Engineer: The target is the non-catalytic subunit of Oplophorus-luciferin 2-monooxygenase from Penaeus vannamei.

Target sequence: MCVWVARAREPTGAVSVEPGVDALLGQTQRIFSDLPHLRYLLLSSNRLSEIPAGAIEFSGNGFLFLDQNNISKIAVGAITGLGDGEVQLNENSLTVLEEDVFGAFLSAGATLEIDDNPLGCGCEIAWLVTNSAYMSLISPGASCYDGELLANLDPTIYEDFC

Starting binder: MLAALRARLSASKGPIMVFALLDGSVLVVPINEDDEDITEEEFERRVREAARQSGIELTEEELRRIVSEALRALRRERRR

Folding the sequences together gives this model.
Amino acid sequence: MCVWVARAREPTGAVSVEPGVDALLGQTQRIFSDLPHLRYLLLSSNRLSEIPAGAIEFSGNGFLFLDQNNISKIAVGAITGLGDGEVQLNENSLTVLEEDVFGAFLSAGATLEIDDNPLGCGCEIAWLVTNSAYMSLISPGASCYDGELLANLDPTIYEDFC
Amino acid sequence: MLAALRARLSASKGPIMVFALLDGSVLVVPINEDDEDITEEEFERRVREAARQSGIELTEEELRRIVSEALRALRRERRR
Repeated sequence: MCVWVARAREPTGAVSVEPGVDALLGQTQRIFSDLPHLRYLLLSSNRLSEIPAGAIEFSGNGFLFLDQNNISKIAVGAITGLGDGEVQLNENSLTVLEEDVFGAFLSAGATLEIDDNPLGCGCEIAWLVTNSAYMSLISPGASCYDGELLANLDPTIYEDFC
Repeated sequence: MLAALRARLSASKGPIMVFALLDGSVLVVPINEDDEDITEEEFERRVREAARQSGIELTEEELRRIVSEALRALRRERRR
């Protein structure tokens, strides 16, 4: 069942949808938690802007597709239980990869696809760039907002100046 | 309504692939251990049946995107 579809008029009223998928991820709904058989969750091509705490829980070996949204914020604890699975965030609006969020994914061994996000690559990304194990789990097309590939960043500069 | 969706998600006996669509509809597709070798045509039939059972109308474009993404996801797990 649809969560909500705004209807301008019938029959030709194409509808600007309220964030229906956002409602499924809301803290009081928790639809995607405590599901031991959930292996793949495909939320691609929606209008998500934030993923709130507790929104998505896998029980290990999870594959989460959030590509082609407008995500600019993922809360600490928003996505748990991926294990060594994968989270895809290509084509979103992320500007900062917070260590307490993304480091949790990488430390568990999950791969992270983050191509086409306007990432800031100052000292705030040092935790990632200086960690070769984590970098091996990052999509090779991941880039800074200016187009520089994360893979091309020199970790010694971060070690020396951050 | 959300209780019914939650019941569908929780009732699965084996692995599931779940799609959330732009209109807020949720499509639940059961998957099998050997689906990494499933043909595009066979998986498409499974998606159409899942949509029919849930009363979800898919455009042909949505269907093709769903099947393409699903097969990519299933084959990605194989590489591990």

Analyst: All structures and binding effects here are computed, not measured.

Engineer: Does substituting L22P, I31V and A50G into the binder favour binding or disfavour it?

Analyst: The prediction favours it, so this becomes the parent. In a binder loop, proline gives up L22's backbone hydrogen bond to target N46 and packing against N46 and R47. V31 still meets target Y40, and G50 grazes target V3 and V5. The binder shifts, its first helix reaching target C2 and W4, but no single substitution can be credited.

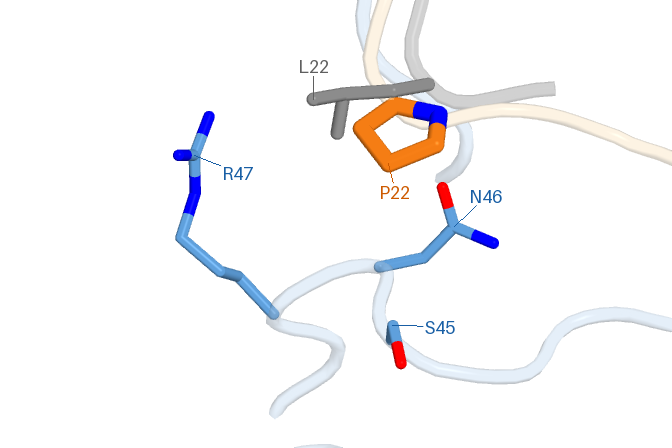
L22P beside target S45, N46 and R47, with the old side chain gray, the new one orange and target residues blue. In every panel, a dashed line is a polar contact in that particular model; some don't hold up in repeat predictions, and the text doesn't count them.

Engineer: Do L2A, F19K and I56M make this a better binder?

Analyst: No, a far worse one, as modelled. In the first helix, A2 only brushes target Q29 and I31, where leucine packed. K19 sets a charge against target L42, and M56 keeps target V5 but loses R7. Weaker hydrophobic packing may be responsible.

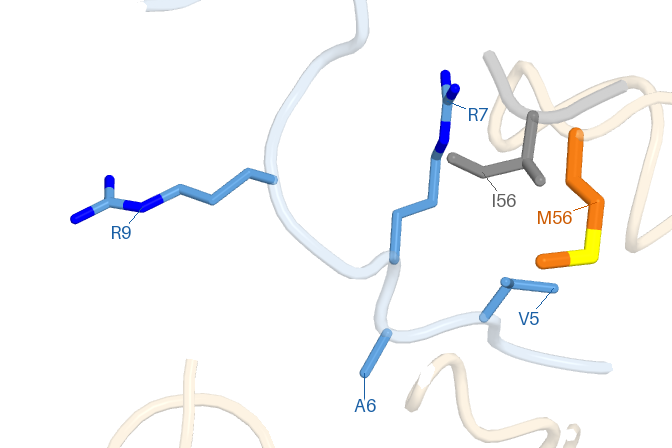
I56M with target V5, A6, R7 and R9.

Engineer: How does the R6V, G14S variant stack up against the parent?

Analyst: Far behind it in predicted binding. Binder R6 hydrogen-bonds to the backbone of target I31 and S33 and rests on L35; valine can only pack against I31. Loop position 14 skims target H37 either way, so I suspect the missing arginine.

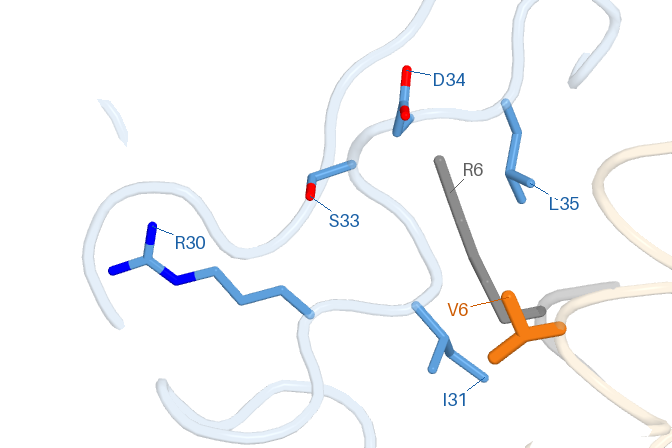
R6V with target R30, I31, S33, D34 and L35.

Engineer: Is the L9R, A20V, V29Y variant a stronger or weaker binder?

Analyst: Weaker, by prediction. Binder R9 forms a salt bridge with target D34 but abandons leucine's contact with F32. On the first strand, V20 adds target F32 and L43, while Y29 stays on target V3. The new contacts may not make up for a disturbed first helix, which loses contacts with target I31.

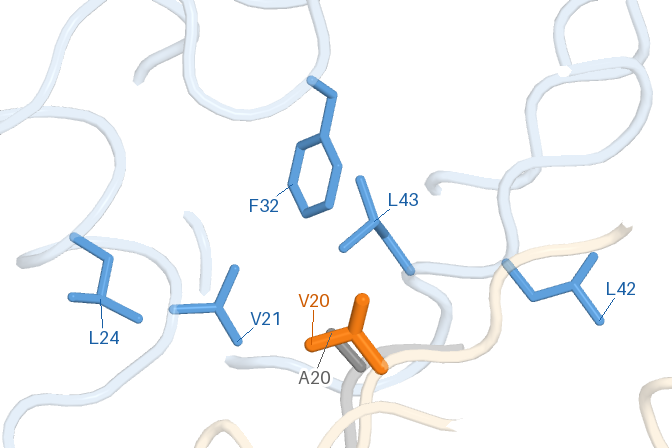
A20V with target V21, L24, F32, L42 and L43.

Engineer: Do S54K and E57G cost us anything in binding?

Analyst: Yes, predicted binding drops. Binder S54, in the second helix, hydrogen-bonds to the backbone of target V5; lysine lies against W4 instead. G57 gains a backbone bond to target R7, but the short hydroxyl's bond may matter more.

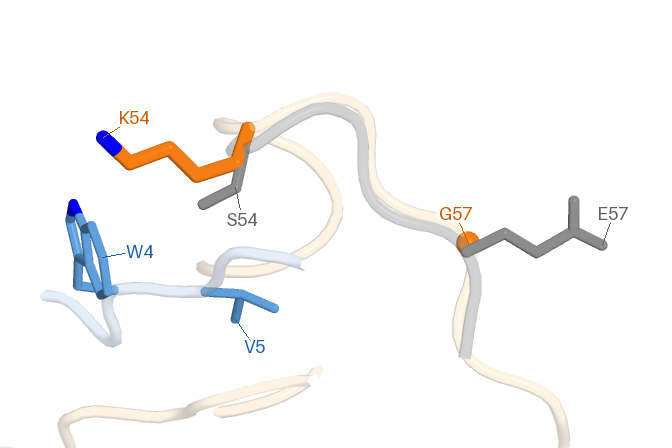
S54K and E57G with target W4 and V5.

Engineer: Do A51V, E69R and E77K favour binding or disfavour it?

Analyst: They disfavour it in the predictions. In the binder's third helix, R69 gains a salt bridge with target D67, but K77 loses glutamate's salt bridge with target R39 and hydrogen bond to Y40. A positive charge near R39 is a plausible liability. V51 loses alanine's faint contact with target V5.

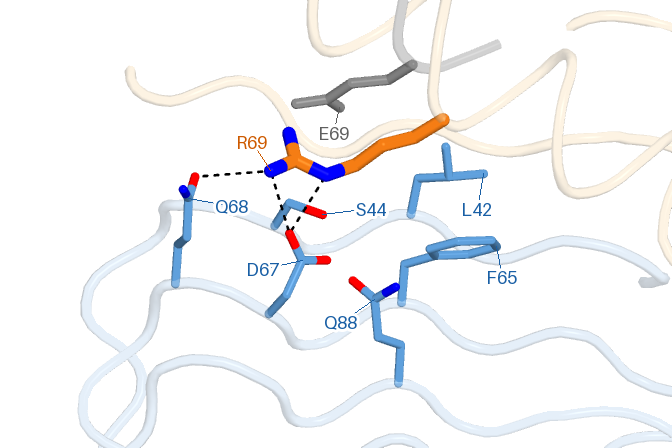
E69R with target L42, S44, F65, D67 and Q68.

Engineer: Do S12K, A20F and N32I make a better binder?

Analyst: No, the prediction is much worse. Binder F20 adds target L24, F32, L41 and L43, while nearby binder V18 loses F32. K12 stays peripheral, and I32 settles against target M1. Both larger residues at 20 add contacts in losing variants, which hints at crowding without isolating it.

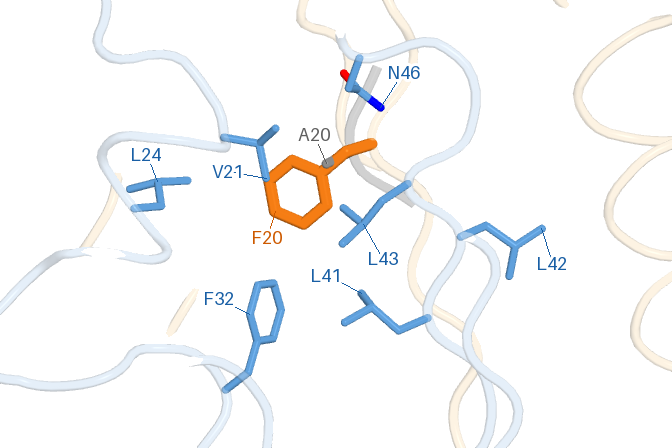
A20F with target V21, L24, F32, L41 and L43.

Engineer: How does the R8V, P30F variant compare with the parent?

Analyst: Its computed binding is far behind. Binder V8 keeps target W4 but cannot make arginine's hydrogen bond to the C2 backbone. On the second strand, F30 gains a backbone bond to target C2 but loses proline's packing on M1. Either exchange could be at fault.

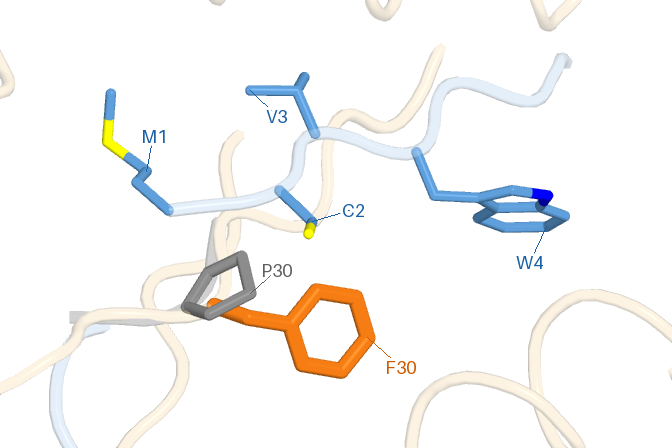
P30F with target M1, C2, V3 and W4.

Engineer: Is the R8Y, L27I, R72F variant stronger or weaker?

Analyst: It is expected to bind more weakly. Binder Y8 preserves the contacts with target C2 and W4, and I27 still packs against target V5. F72 keeps target F65 but forfeits arginine's salt bridge with D67, a possible cause.

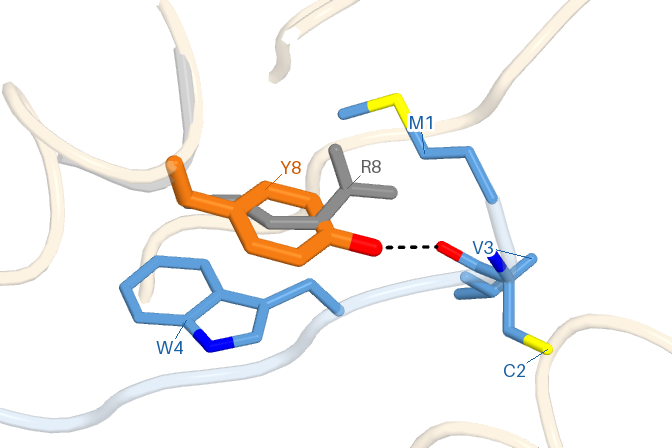
R8Y with target M1, C2, V3 and W4.

Engineer: Do S10G and G14S cost us any binding?

Analyst: Yes, some is lost in the model. Both binder positions are marginal before and after, 10 near target L35 and 14 near H37, though binder K13 loses its backbone bond to H37. Glycine might loosen the helix, or serine strain the loop; the contacts don't settle it.

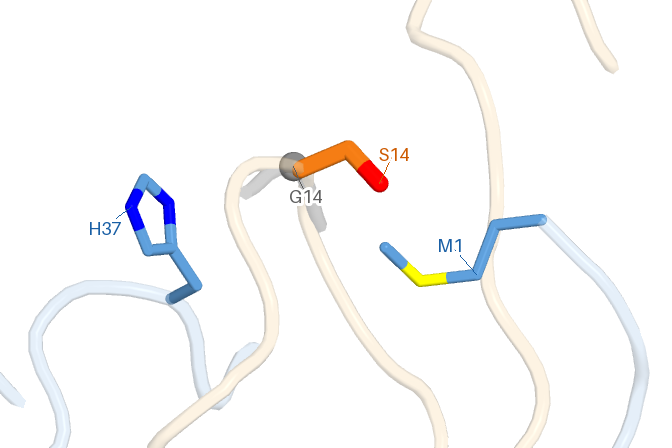
G14S with target M1 and H37.

Engineer: Do R6M and F19Y favour binding or disfavour it?

Analyst: They strongly disfavour predicted binding. Binder Y19 stays against target L42. M6, like valine earlier, packs against target I31 without bonding to the I31 and S33 backbone, and binder L9 again loses target F32. That points to arginine's hydrogen bonds, although neither replacement is tested alone.

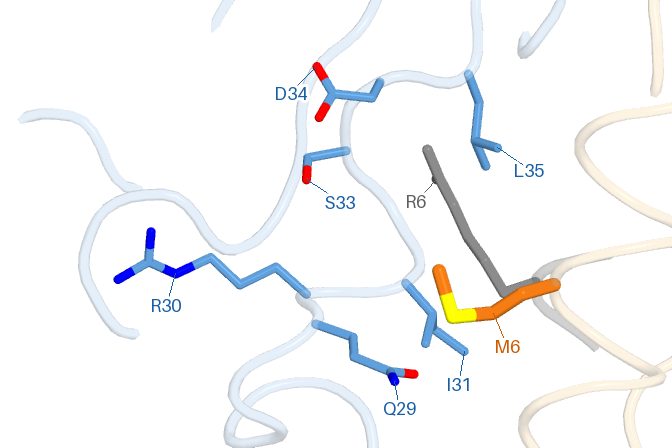
R6M with target I31, S33, D34 and L35.

Engineer: Do L2I, E69G and L74A improve the binder?

Analyst: No, it is predicted to be worse. Binder I2 keeps target I31 but loses Q29, and A74 no longer reaches target Y40 as leucine did. Position 69 has little contact either way, though glycine may destabilise the third helix.

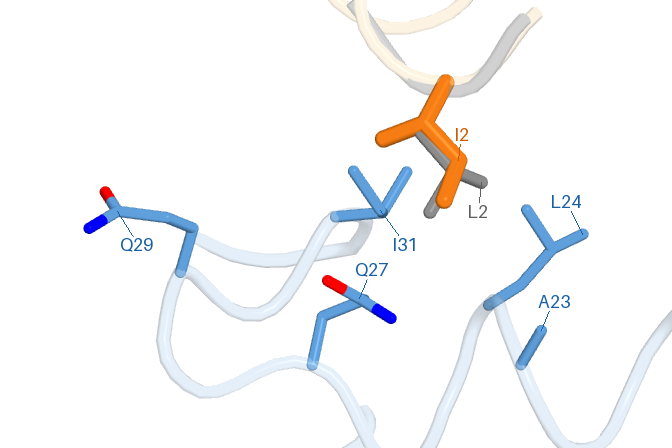
L2I with target Q29 and I31.

Engineer: How does the I16Q, D23H, A70I variant stack up?

Analyst: Far behind the parent, as computed. Binder Q16 keeps the strand's backbone bonds to target H37, R39 and Y40 but loses isoleucine's packing against L38, which probably prefers a hydrophobic neighbour. H23 drops aspartate's salt bridge with target R7, and position 70 still only grazes target L42.

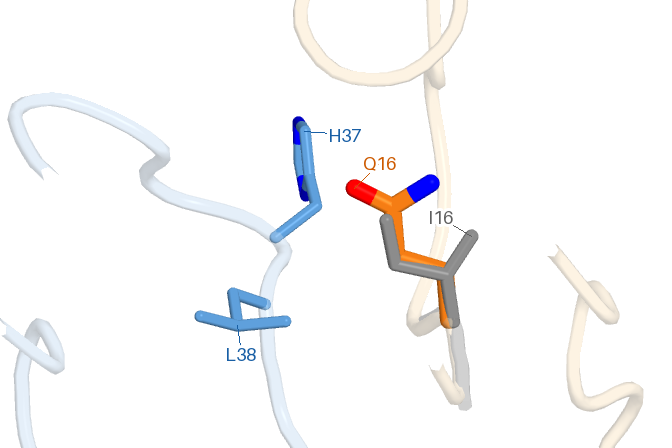
I16Q with target H37 and L38.

Engineer: Is the D23E, R46E variant stronger or weaker?

Analyst: Neither; its predicted binding is about on par, and the parent stays. Binder E23 also loses the salt bridge with target R7, suggesting that it is dispensable. Position 46, in the second helix, just brushes target M1 and V3 with either charge.

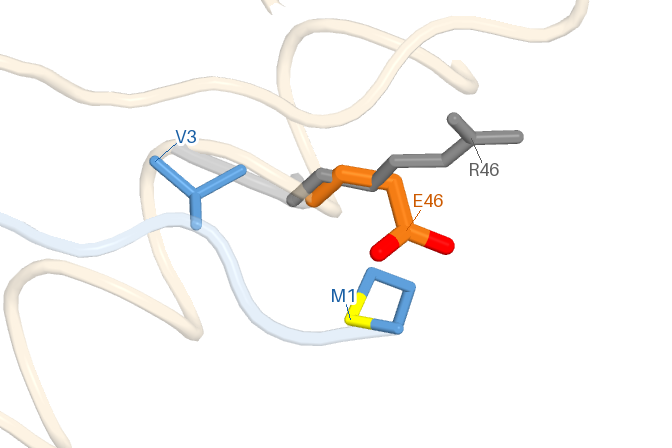
R46E with target M1 and V3.

Engineer: Do D23S and E77D cost us anything in binding?

Analyst: No, they gain predicted binding, and both are kept. Binder S23 has no lasting target contact. D77 retains the salt bridge with target R39, the hydrogen bond to Y40 and the contact with F63, and now also packs against Y40. The shorter acid may fit more snugly, but the substitutions' effects cannot be separated.

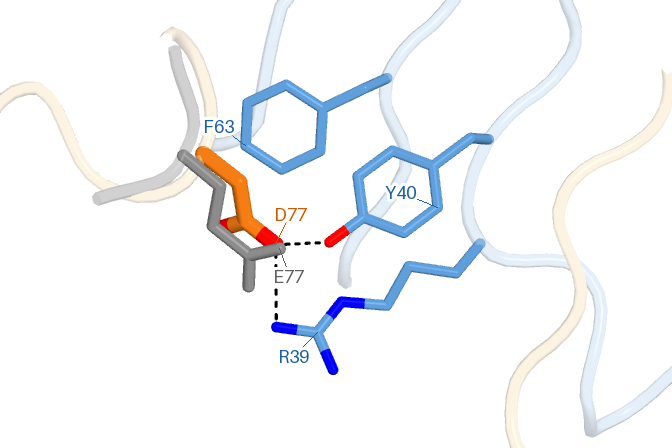
E77D with target R39, Y40 and F63.

Engineer: Which design is best overall?

Analyst: This last one, carrying L22P, D23S, I31V, A50G and E77D. Its predicted binding is far better than the start's, with a confidently modelled interface.

Final binder: MLAALRARLSASKGPIMVFALPSGSVLVVPVNEDDEDITEEEFERRVREGARQSGIELTEEELRRIVSEALRALRRDRRR

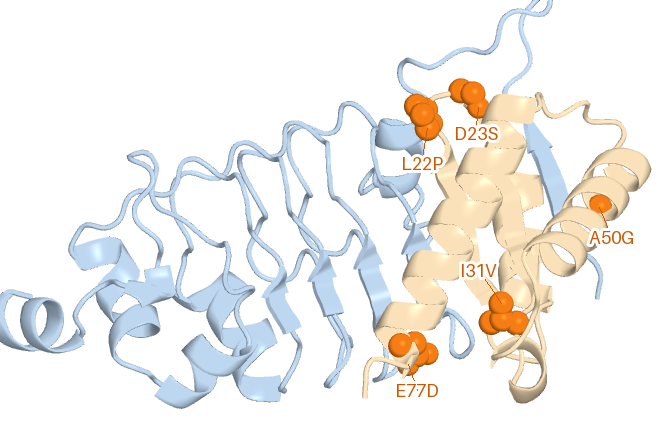
The final complex, with the target pale blue, the binder pale orange and side chains that differ from the start as orange spheres.

Engineer: What does this target want from a binder?

Analyst: The predictions favour backbone pairing at two sites: binder residues 16 to 20 along target H37 to L42, and binder V26 and V28 with target A6 and W4. Around these, they favour hydrophobic binder residues: L2 by target Q29, L9 on F32 and L35, I16 on L38, F19 on L42 and L74 on Y40, with a small alanine at 20.

The favoured polar anchors are binder R6 bonding to the backbone of target I31 and S33, R8 to that of C2 and S54 to that of V5. Charges pair up, with binder R72 facing target D67 and binder D77 facing target R39.

With the caveat that substitutions always come in groups, the predictions argue against hydrophobic residues at binder position 6, polar ones at 9, 16 or 19, bulk at 20 and a positive charge at 77.